# Designing a nanobody against a DUF2442 domain-containing protein

Target, a bacterial DUF2442 domain-containing protein: MSFMKRTRMKQARIVSVKPVAESGRLSIGWQDGTEDSVDIRDLLGRLKGLAPLRRAATFRRAKVGQWGWSVVWPGRRDIGAETLWRLAREQAGDIMPTQAFRQWRSTNGLTLDGAAQALGLSRRIVAYYDSGTRMIPKTVWLATMGYDSSRRKRAA

Starting nanobody, numbered sequentially: EVQLVESGGGLVQPGGSLRLSCTASGMIFNIVLMGWYRQAPGNQRELAATIISYGYTLYADSVKGRFTISRDKNTVYLQMNSLKPEDTAVYYCHLRLFGSDGSLASYWGQGTQVTVSS

The two are predicted to dock like this:
Amino acid sequence: MSFMKRTRMKQARIVSVKPVAESGRLSIGWQDGTEDSVDIRDLLGRLKGLAPLRRAATFRRAKVGQWGWSVVWPGRRDIGAETLWRLAREQAGDIMPTQAFRQWRSTNGLTLDGAAQALGLSRRIVAYYDSGTRMIPKTVWLATMGYDSSRRKRAA
Amino acid sequence: EVQLVESGGGLVQPGGSLRLSCTASGMIFNIVLMGWYRQAPGNQRELAATIISYGYTLYADSVKGRFTISRDKNTVYLQMNSLKPEDTAVYYCHLRLFGSDGSLASYWGQGTQVTVSS
Repeated sequence: MSFMKRTRMKQARIVSVKPVAESGRLSIGWQDGTEDSVDIRDLLGRLKGLAPLRRAATFRRAKVGQWGWSVVWPGRRDIGAETLWRLAREQAGDIMPTQAFRQWRSTNGLTLDGAAQALGLSRRIVAYYDSGTRMIPKTVWLATMGYDSSRRKRAA
Repeated sequence: EVQLVESGGGLVQPGGSLRLSCTASGMIFNIVLMGWYRQAPGNQRELAATIISYGYTLYADSVKGRFTISRDKNTVYLQMNSLKPEDTAVYYCHLRLFGSDGSLASYWGQGTQVTVSS
């Protein structure tokens, strides 16, 4: 997958982080001067090692990690800048959210292989999208909508 | 092009409820996100609630548990319960969609005033 695609993630480093409200939201300043407000509550709920961050006292100790590659908390807890960038883009509606992809697959009764066949992609790529380890580009997002449209016409 | 028709704002007492609605019309295909942002005087516009493709919802911390966003086709609703004076703001309907040329675009409503008087 080319790093030069229009929807590709910036190689921006984090220069500032501010925990917002009691927990679960970070205001992130990027090296390129842009800012994002990122909700990480779903991530905290899914990853056992991050569960202590649900407590406000722990959450507000967020700091920029070494070289701006992560946000860190005491106890060897961190979230990588690439992950936060992806979440920011998902929550802004710039790329397809991982949870939206999982729900699309579930609603259509598709296995990973079935989704791969439906989208004309390899099973490996679909597995990356389903697990949230790779950004889902807008082209795949549009393809999921096209698949649903085709199913409505066949079912009618 | 795309037209947004908002309704449901108004004046309400603390603890009251309001339901906002926003209907998108025009040549609308492949809506990927509908939601509500709000802006109080002197503040930046902030997310209140959004619903993204296939039912993925996001809420601001300040409204979680009190506001519920839902979508029916081209209409998004925001049910606002247990309203507080801090909820006083202009609420803007927001949507993103794939245009006919495949590009992602955003559209904003004109805004509707919600006032919670103490």

All structures and binding outcomes here are predictions from modeling, not measurements.

## Y to R at position 54, F to L at position 98

Problem: What do a charge in CDR2 and a smaller CDR3 side chain do?

Solution: The design matches the starting nanobody in silico, so the original stays as the working design. Binder Y54 lies against target M96, A100, Q103 and W104; R54 instead forms a salt bridge with target D148, perhaps compensating. Binder L98 keeps F98's contacts except target M145.

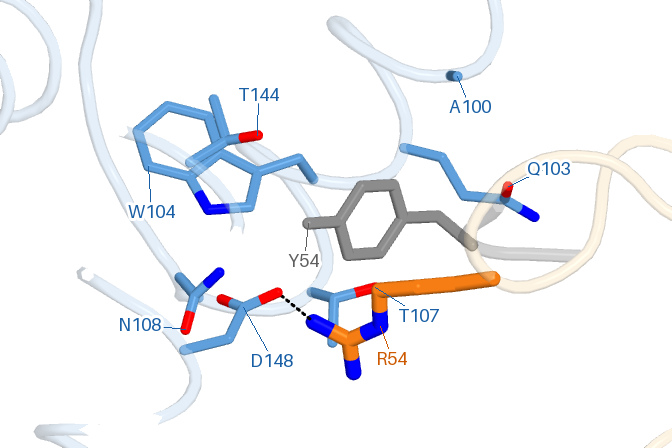
Y to R at position 54 (old side chain gray, new orange) near target W104 and D148 (blue). Dashes in these pictures mark polar contacts in a single prediction; the text follows the consensus of the predictions, so the two can differ.

## N to R at position 30

Problem: Does a longer, charged CDR1 side chain matter?

Solution: In silico it makes no clear difference and is not kept. R30 rests on target L142 and M145, which N30 only grazes, but the closer contact brings no evident gain.

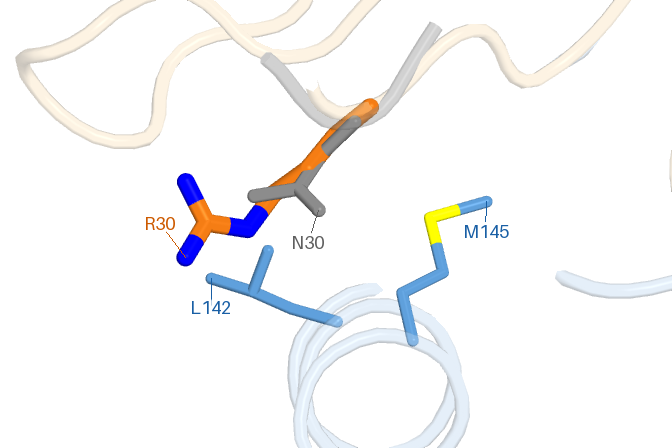
N to R at position 30, with target L142 and M145.

## I to N at position 52

Problem: What happens when this CDR2 residue turns polar?

Solution: The design underperforms badly in silico, with no reliable pose. I52 sits against target Q91, P97 and W141, a largely nonpolar patch that probably suits an amide poorly.

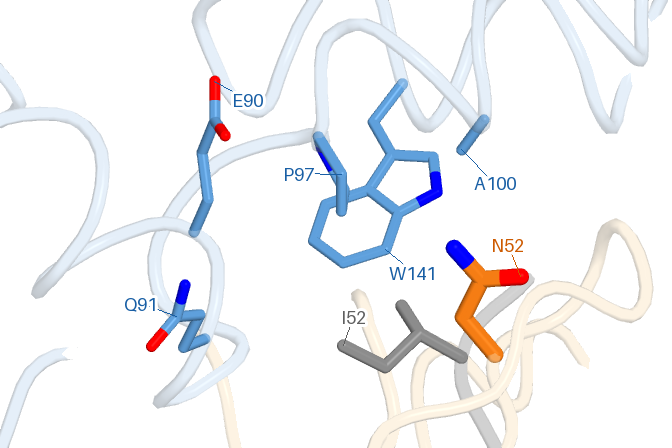
N replacing I52, overlaid on the earlier pose near target P97 and W141.

## T to I at position 57, Y to E at position 59

Problem: How does this CDR2 pair fare?

Solution: It outperforms in silico and becomes the working design. Position 57 makes no lasting contact, and position 59 keeps its backbone hydrogen bond to target R41. Binder Y54 gains packing on target T144 and a hydrogen bond to the M145 backbone. The benefit may be indirect, and neither substitution can claim it alone.

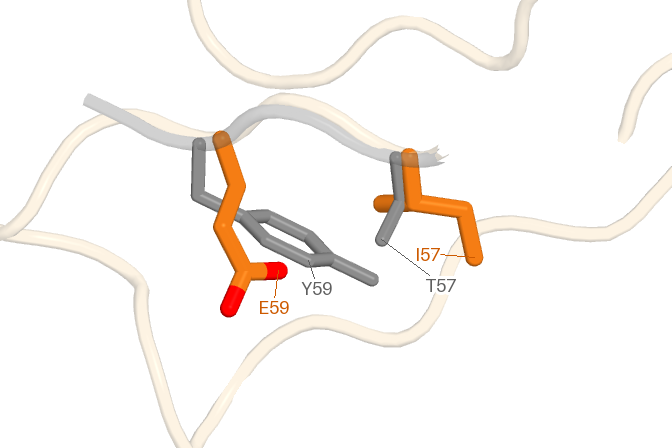
T to I at position 57 and Y to E at position 59, with no target residue nearby.

## N to L at position 30, S to F at 53, Y to D at 56, F to I at 98

Problem: What comes of changing every CDR together?

Solution: The design greatly underperforms in silico and finds no dependable placement. Binder S53 loses the hydroxyl suited to bonding target W141, and a charge replaces Y56 beside target P97. Either could hurt, as could the other substitutions.

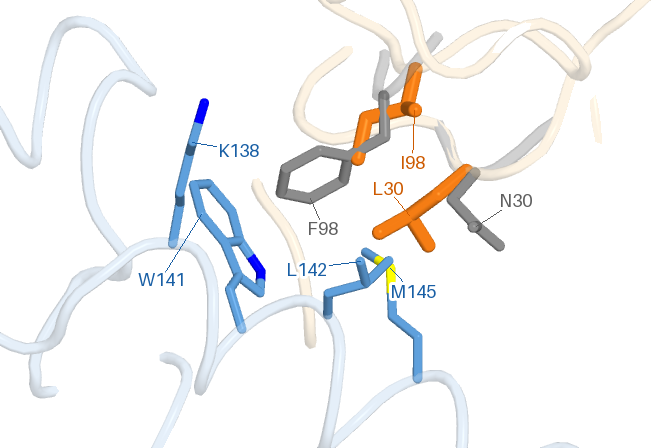
L30 and I98 replacing N and F, overlaid on the earlier pose near target W141 and M145.

## I to F at position 52

Problem: What does an aromatic ring do here?

Solution: This design outperforms in silico and is carried forward. F52 keeps target P97 and W141 and reaches Q91, which I52 no longer touches in the working design. The ring probably fills the patch more fully.

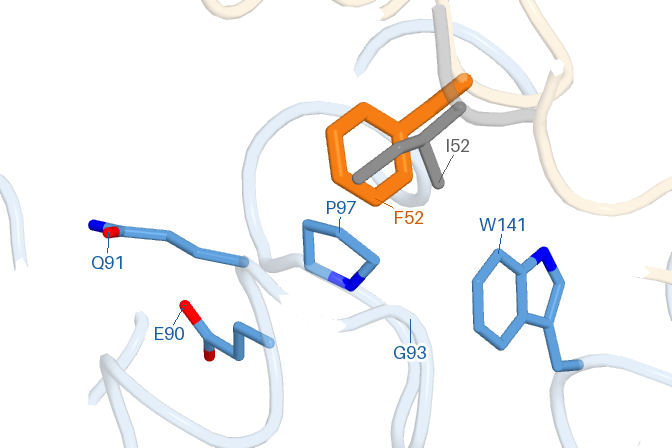
I to F at position 52, with target Q91, P97 and W141.

## N to R at position 30, Y to I at 56, L to I at 104, A to V at 105

Problem: How does arginine in CDR1 fare alongside branched CDR2 and CDR3 residues?

Solution: The combination outperforms in silico and becomes the working design. Binder I104 adds target W141 to its contacts with D94 and K138. Binder I56 keeps target Q99 and A100 but loses P97 and Q103. R30 touches the same residues as N30, and V105 makes no stable contact. No single substitution can be credited.

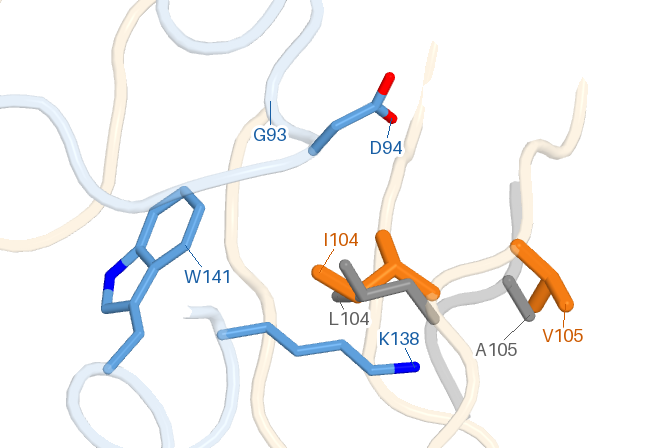
L to I at position 104 and A to V at 105, with target D94, K138 and W141.

## I to P at position 104

Problem: What does proline do in CDR3?

Solution: It underperforms sharply in silico. P104 loses target W141 and only brushes D94 and K138. Its short ring likely lacks isoleucine's reach and may constrain the loop.

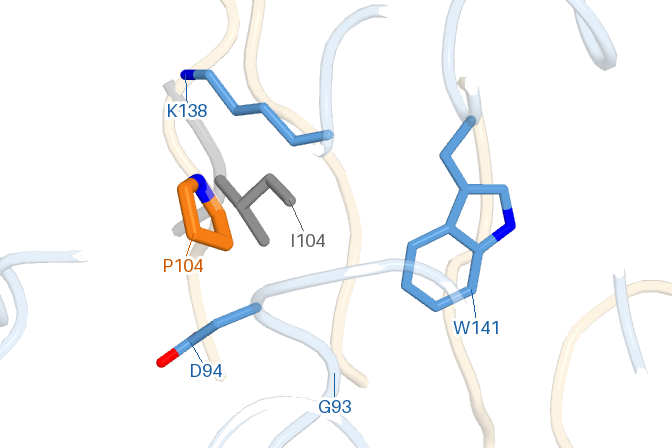
I to P at position 104, with target D94, K138 and W141.

## I to Y at position 56, L to A at 58, F to Q at 98, G to R at 102

Problem: What follows from reshaping CDR2 and CDR3 together?

Solution: In silico the design underperforms by far, with no trustworthy pose. Binder L58 normally meets target D39 and Q91, and F98 covers target K138, L142 and M145. Shrinking one and making the other polar may strip packing, though the causes are inseparable.

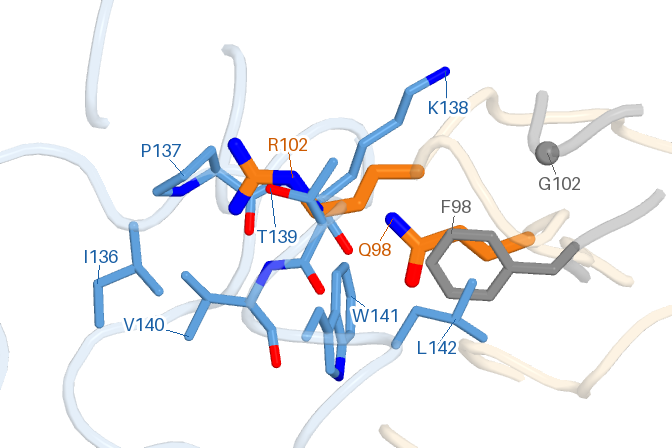
Q98 and R102 replacing F and G, overlaid on the earlier pose near target K138 and L142.

## I to M at position 31, V to G at 32, L to F at 33, Y to K at 54

Problem: How does a rewritten CDR1 fare with lysine in CDR2?

Solution: It underperforms heavily in silico, and its placement is uncertain. Glycine removes binder V32's side chain from target W141, while lysine lacks Y54's ring. Both are plausible costs, but neither is isolated.

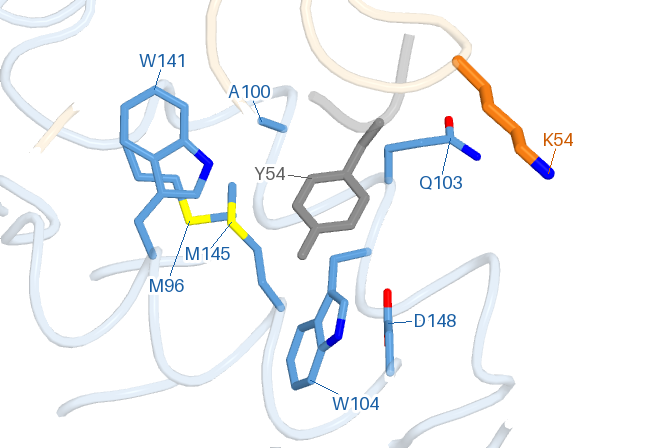
K replacing Y54, overlaid on the earlier pose near target M96 and W104.

## Y to T at position 54, G to L at position 102

Problem: What if CDR2 loses bulk while CDR3 gains it?

Solution: The design underperforms markedly in silico. Of Y54's broad contacts, T54 retains only target A100. Binder L102 keeps the backbone hydrogen bond to target K138 and adds L142. Threonine's short reach is the likelier cause, though unproven.

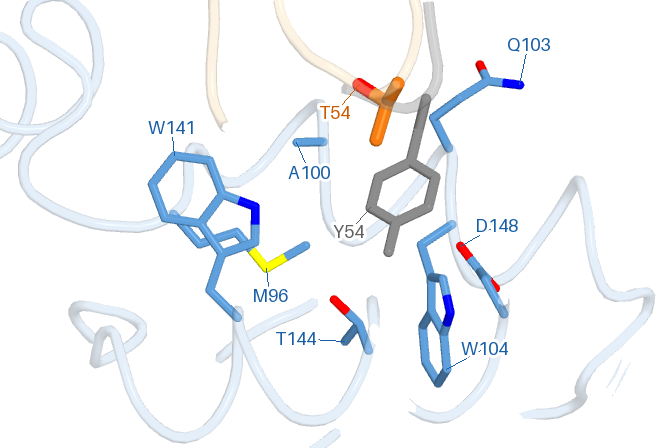
Y to T at position 54, with target A100, W104 and T144.

## L to H at position 33

Problem: What does a polar ring do in CDR1?

Solution: It underperforms severely in silico. Both residues merely skim target A92 and G93, so local contacts do not explain this. Elsewhere, binder L58 loses target D39 and binder I104 loses target W141, suggesting an indirect shift.

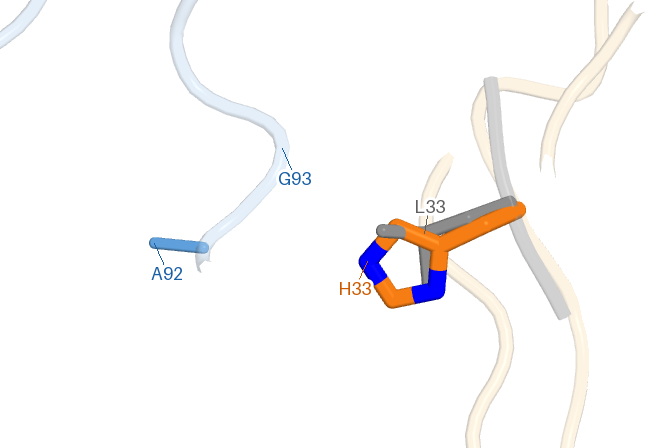
L to H at position 33, with target A92 and G93.

## R to I at position 30

Problem: How does a branched hydrophobic residue compare here?

Solution: The design underperforms in silico. I30 keeps target M145 but loses L142, and binder F52 loses target W141. Isoleucine may fit this spot less well than flexible arginine.

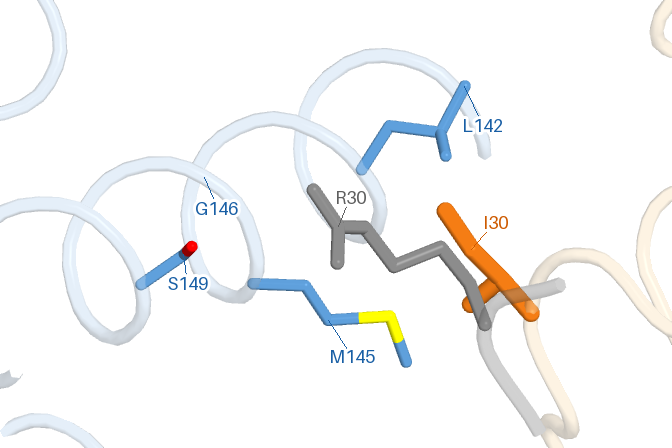
R to I at position 30, with target L142 and M145.

## S to P at position 53, L to R at position 58

Problem: What do proline and arginine do together in CDR2?

Solution: In silico the pair underperforms by a wide margin. P53 loses the hydrogen bond to target W141. R58 bonds to the target Q91 backbone but leaves D39. Binder Y54 shifts from target M96 and A100 toward D148.

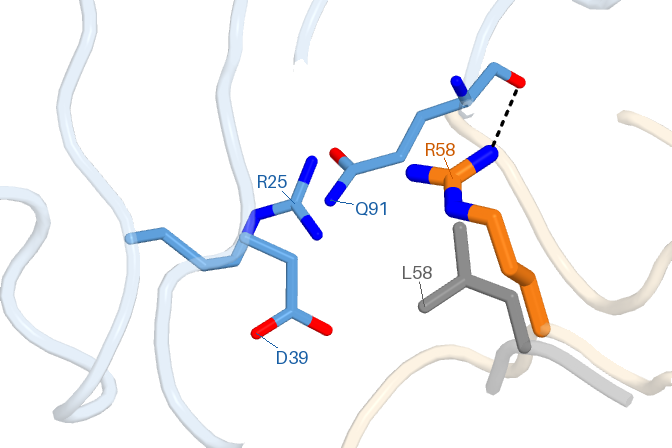
L to R at position 58, with target D39 and Q91.

## S to P at position 53

Problem: What does this proline do alone?

Solution: It underperforms in silico, though less than the pair, suggesting R58 adds its own cost. P53 touches target W141 without hydrogen bonding, and binder Y54 loses target M96 and T144. Serine probably helps position its neighbor.

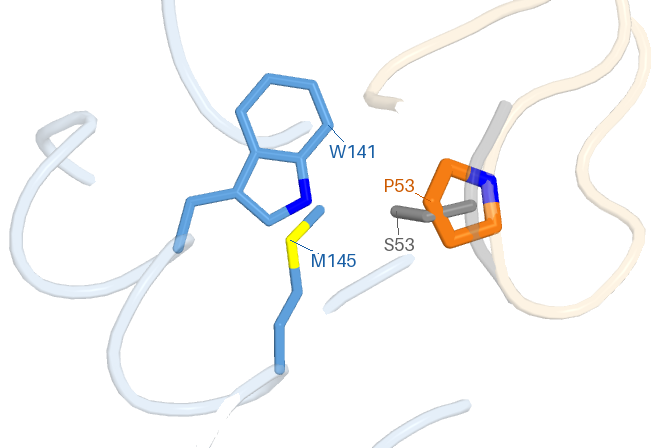
S to P at position 53, with target W141 and M145.

## I to W at position 31, I to Y at position 104

Problem: What do larger rings do in CDR1 and CDR3?

Solution: The design underperforms drastically in silico, yielding no credible pose. Binder I31 hardly meets target M145, while I104 nestles against target D94, K138 and W141. Either ring might crowd the interface.

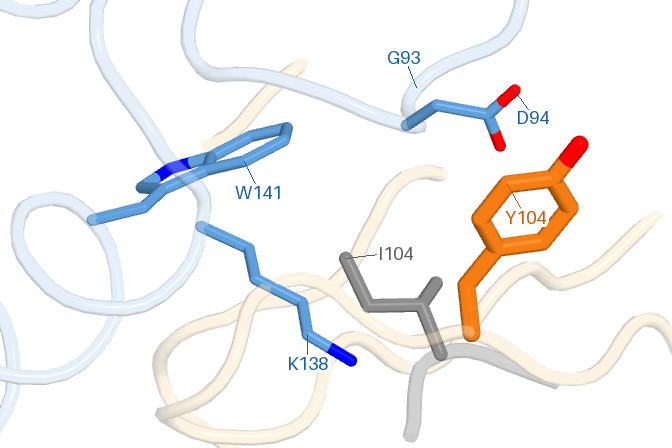
Y replacing I104, overlaid on the earlier pose near target K138 and W141.

## R to N at position 30, F to S at 52, L to R at 58, E to Y at 59

Problem: How do two reversions combine with polar CDR2 residues?

Solution: They greatly underperform in silico, without a settled pose. Serine gives up F52's packing on target E90, Q91, P97 and W141. This echoes the asparagine result, although the other substitutions may contribute.

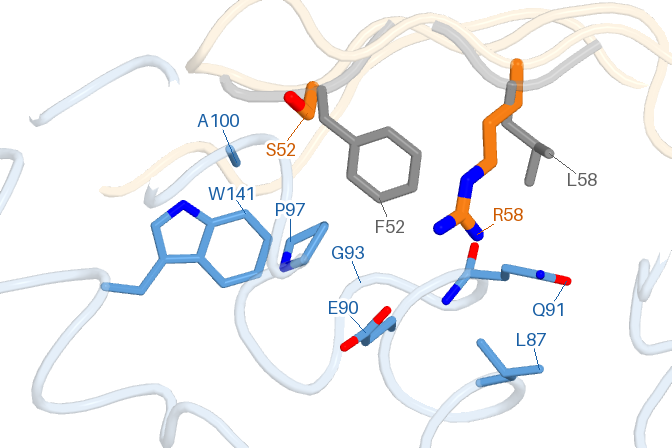
S52 and R58 replacing F and L, overlaid on the earlier pose near target Q91 and W141.

## R to S at position 30, L to W at 33, F to W at 52, Y to W at 54

Problem: What do tryptophans across CDR1 and CDR2 do alongside serine?

Solution: The design underperforms badly in silico and cannot be placed reliably. Binder F52 and Y54 already make broad contact, so larger rings may overfill their sites. The individual effects remain unknown.

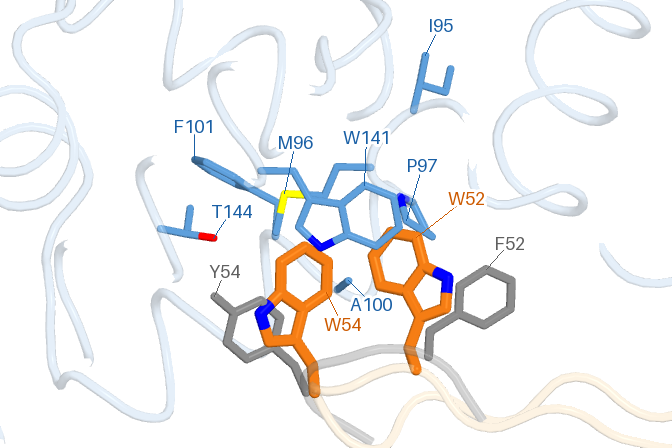
W replacing F52 and Y54, overlaid on the earlier pose near target P97 and W141.

## What this target wants

The best design carries R30, F52, I56, I57, E59, I104 and V105. It far outperforms the start in silico, with a confidently modeled interface.

Final sequence: EVQLVESGGGLVQPGGSLRLSCTASGMIFRIVLMGWYRQAPGNQRELAATIFSYGIILEADSVKGRFTISRDKNTVYLQMNSLKPEDTAVYYCHLRLFGSDGSIVSYWGQGTQVTVSS

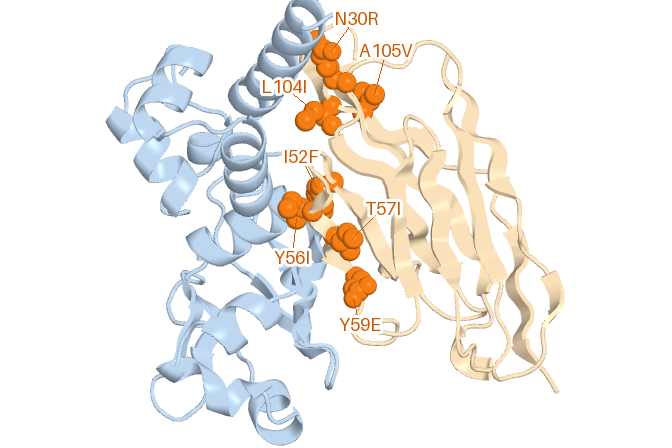
The final complex, target pale blue and binder pale orange, with substituted side chains as orange spheres.

The predictions favor surrounding target W141 with nonpolar binder residues V32, F52 and I104, plus a hydrogen bond from S53. Binder Y54 spans target M96, A100, W104 and T144, while R30 and F98 cover target L142 and M145. Binder R96 and D61 form salt bridges with target D94 and R41, though neither is varied here.

The predictions also favor keeping leucine at binder positions 33 and 58. They disfavor small polar residues at 52, proline at 53 or 104 and, less certainly, a short side chain at 54 or several bulky additions at once.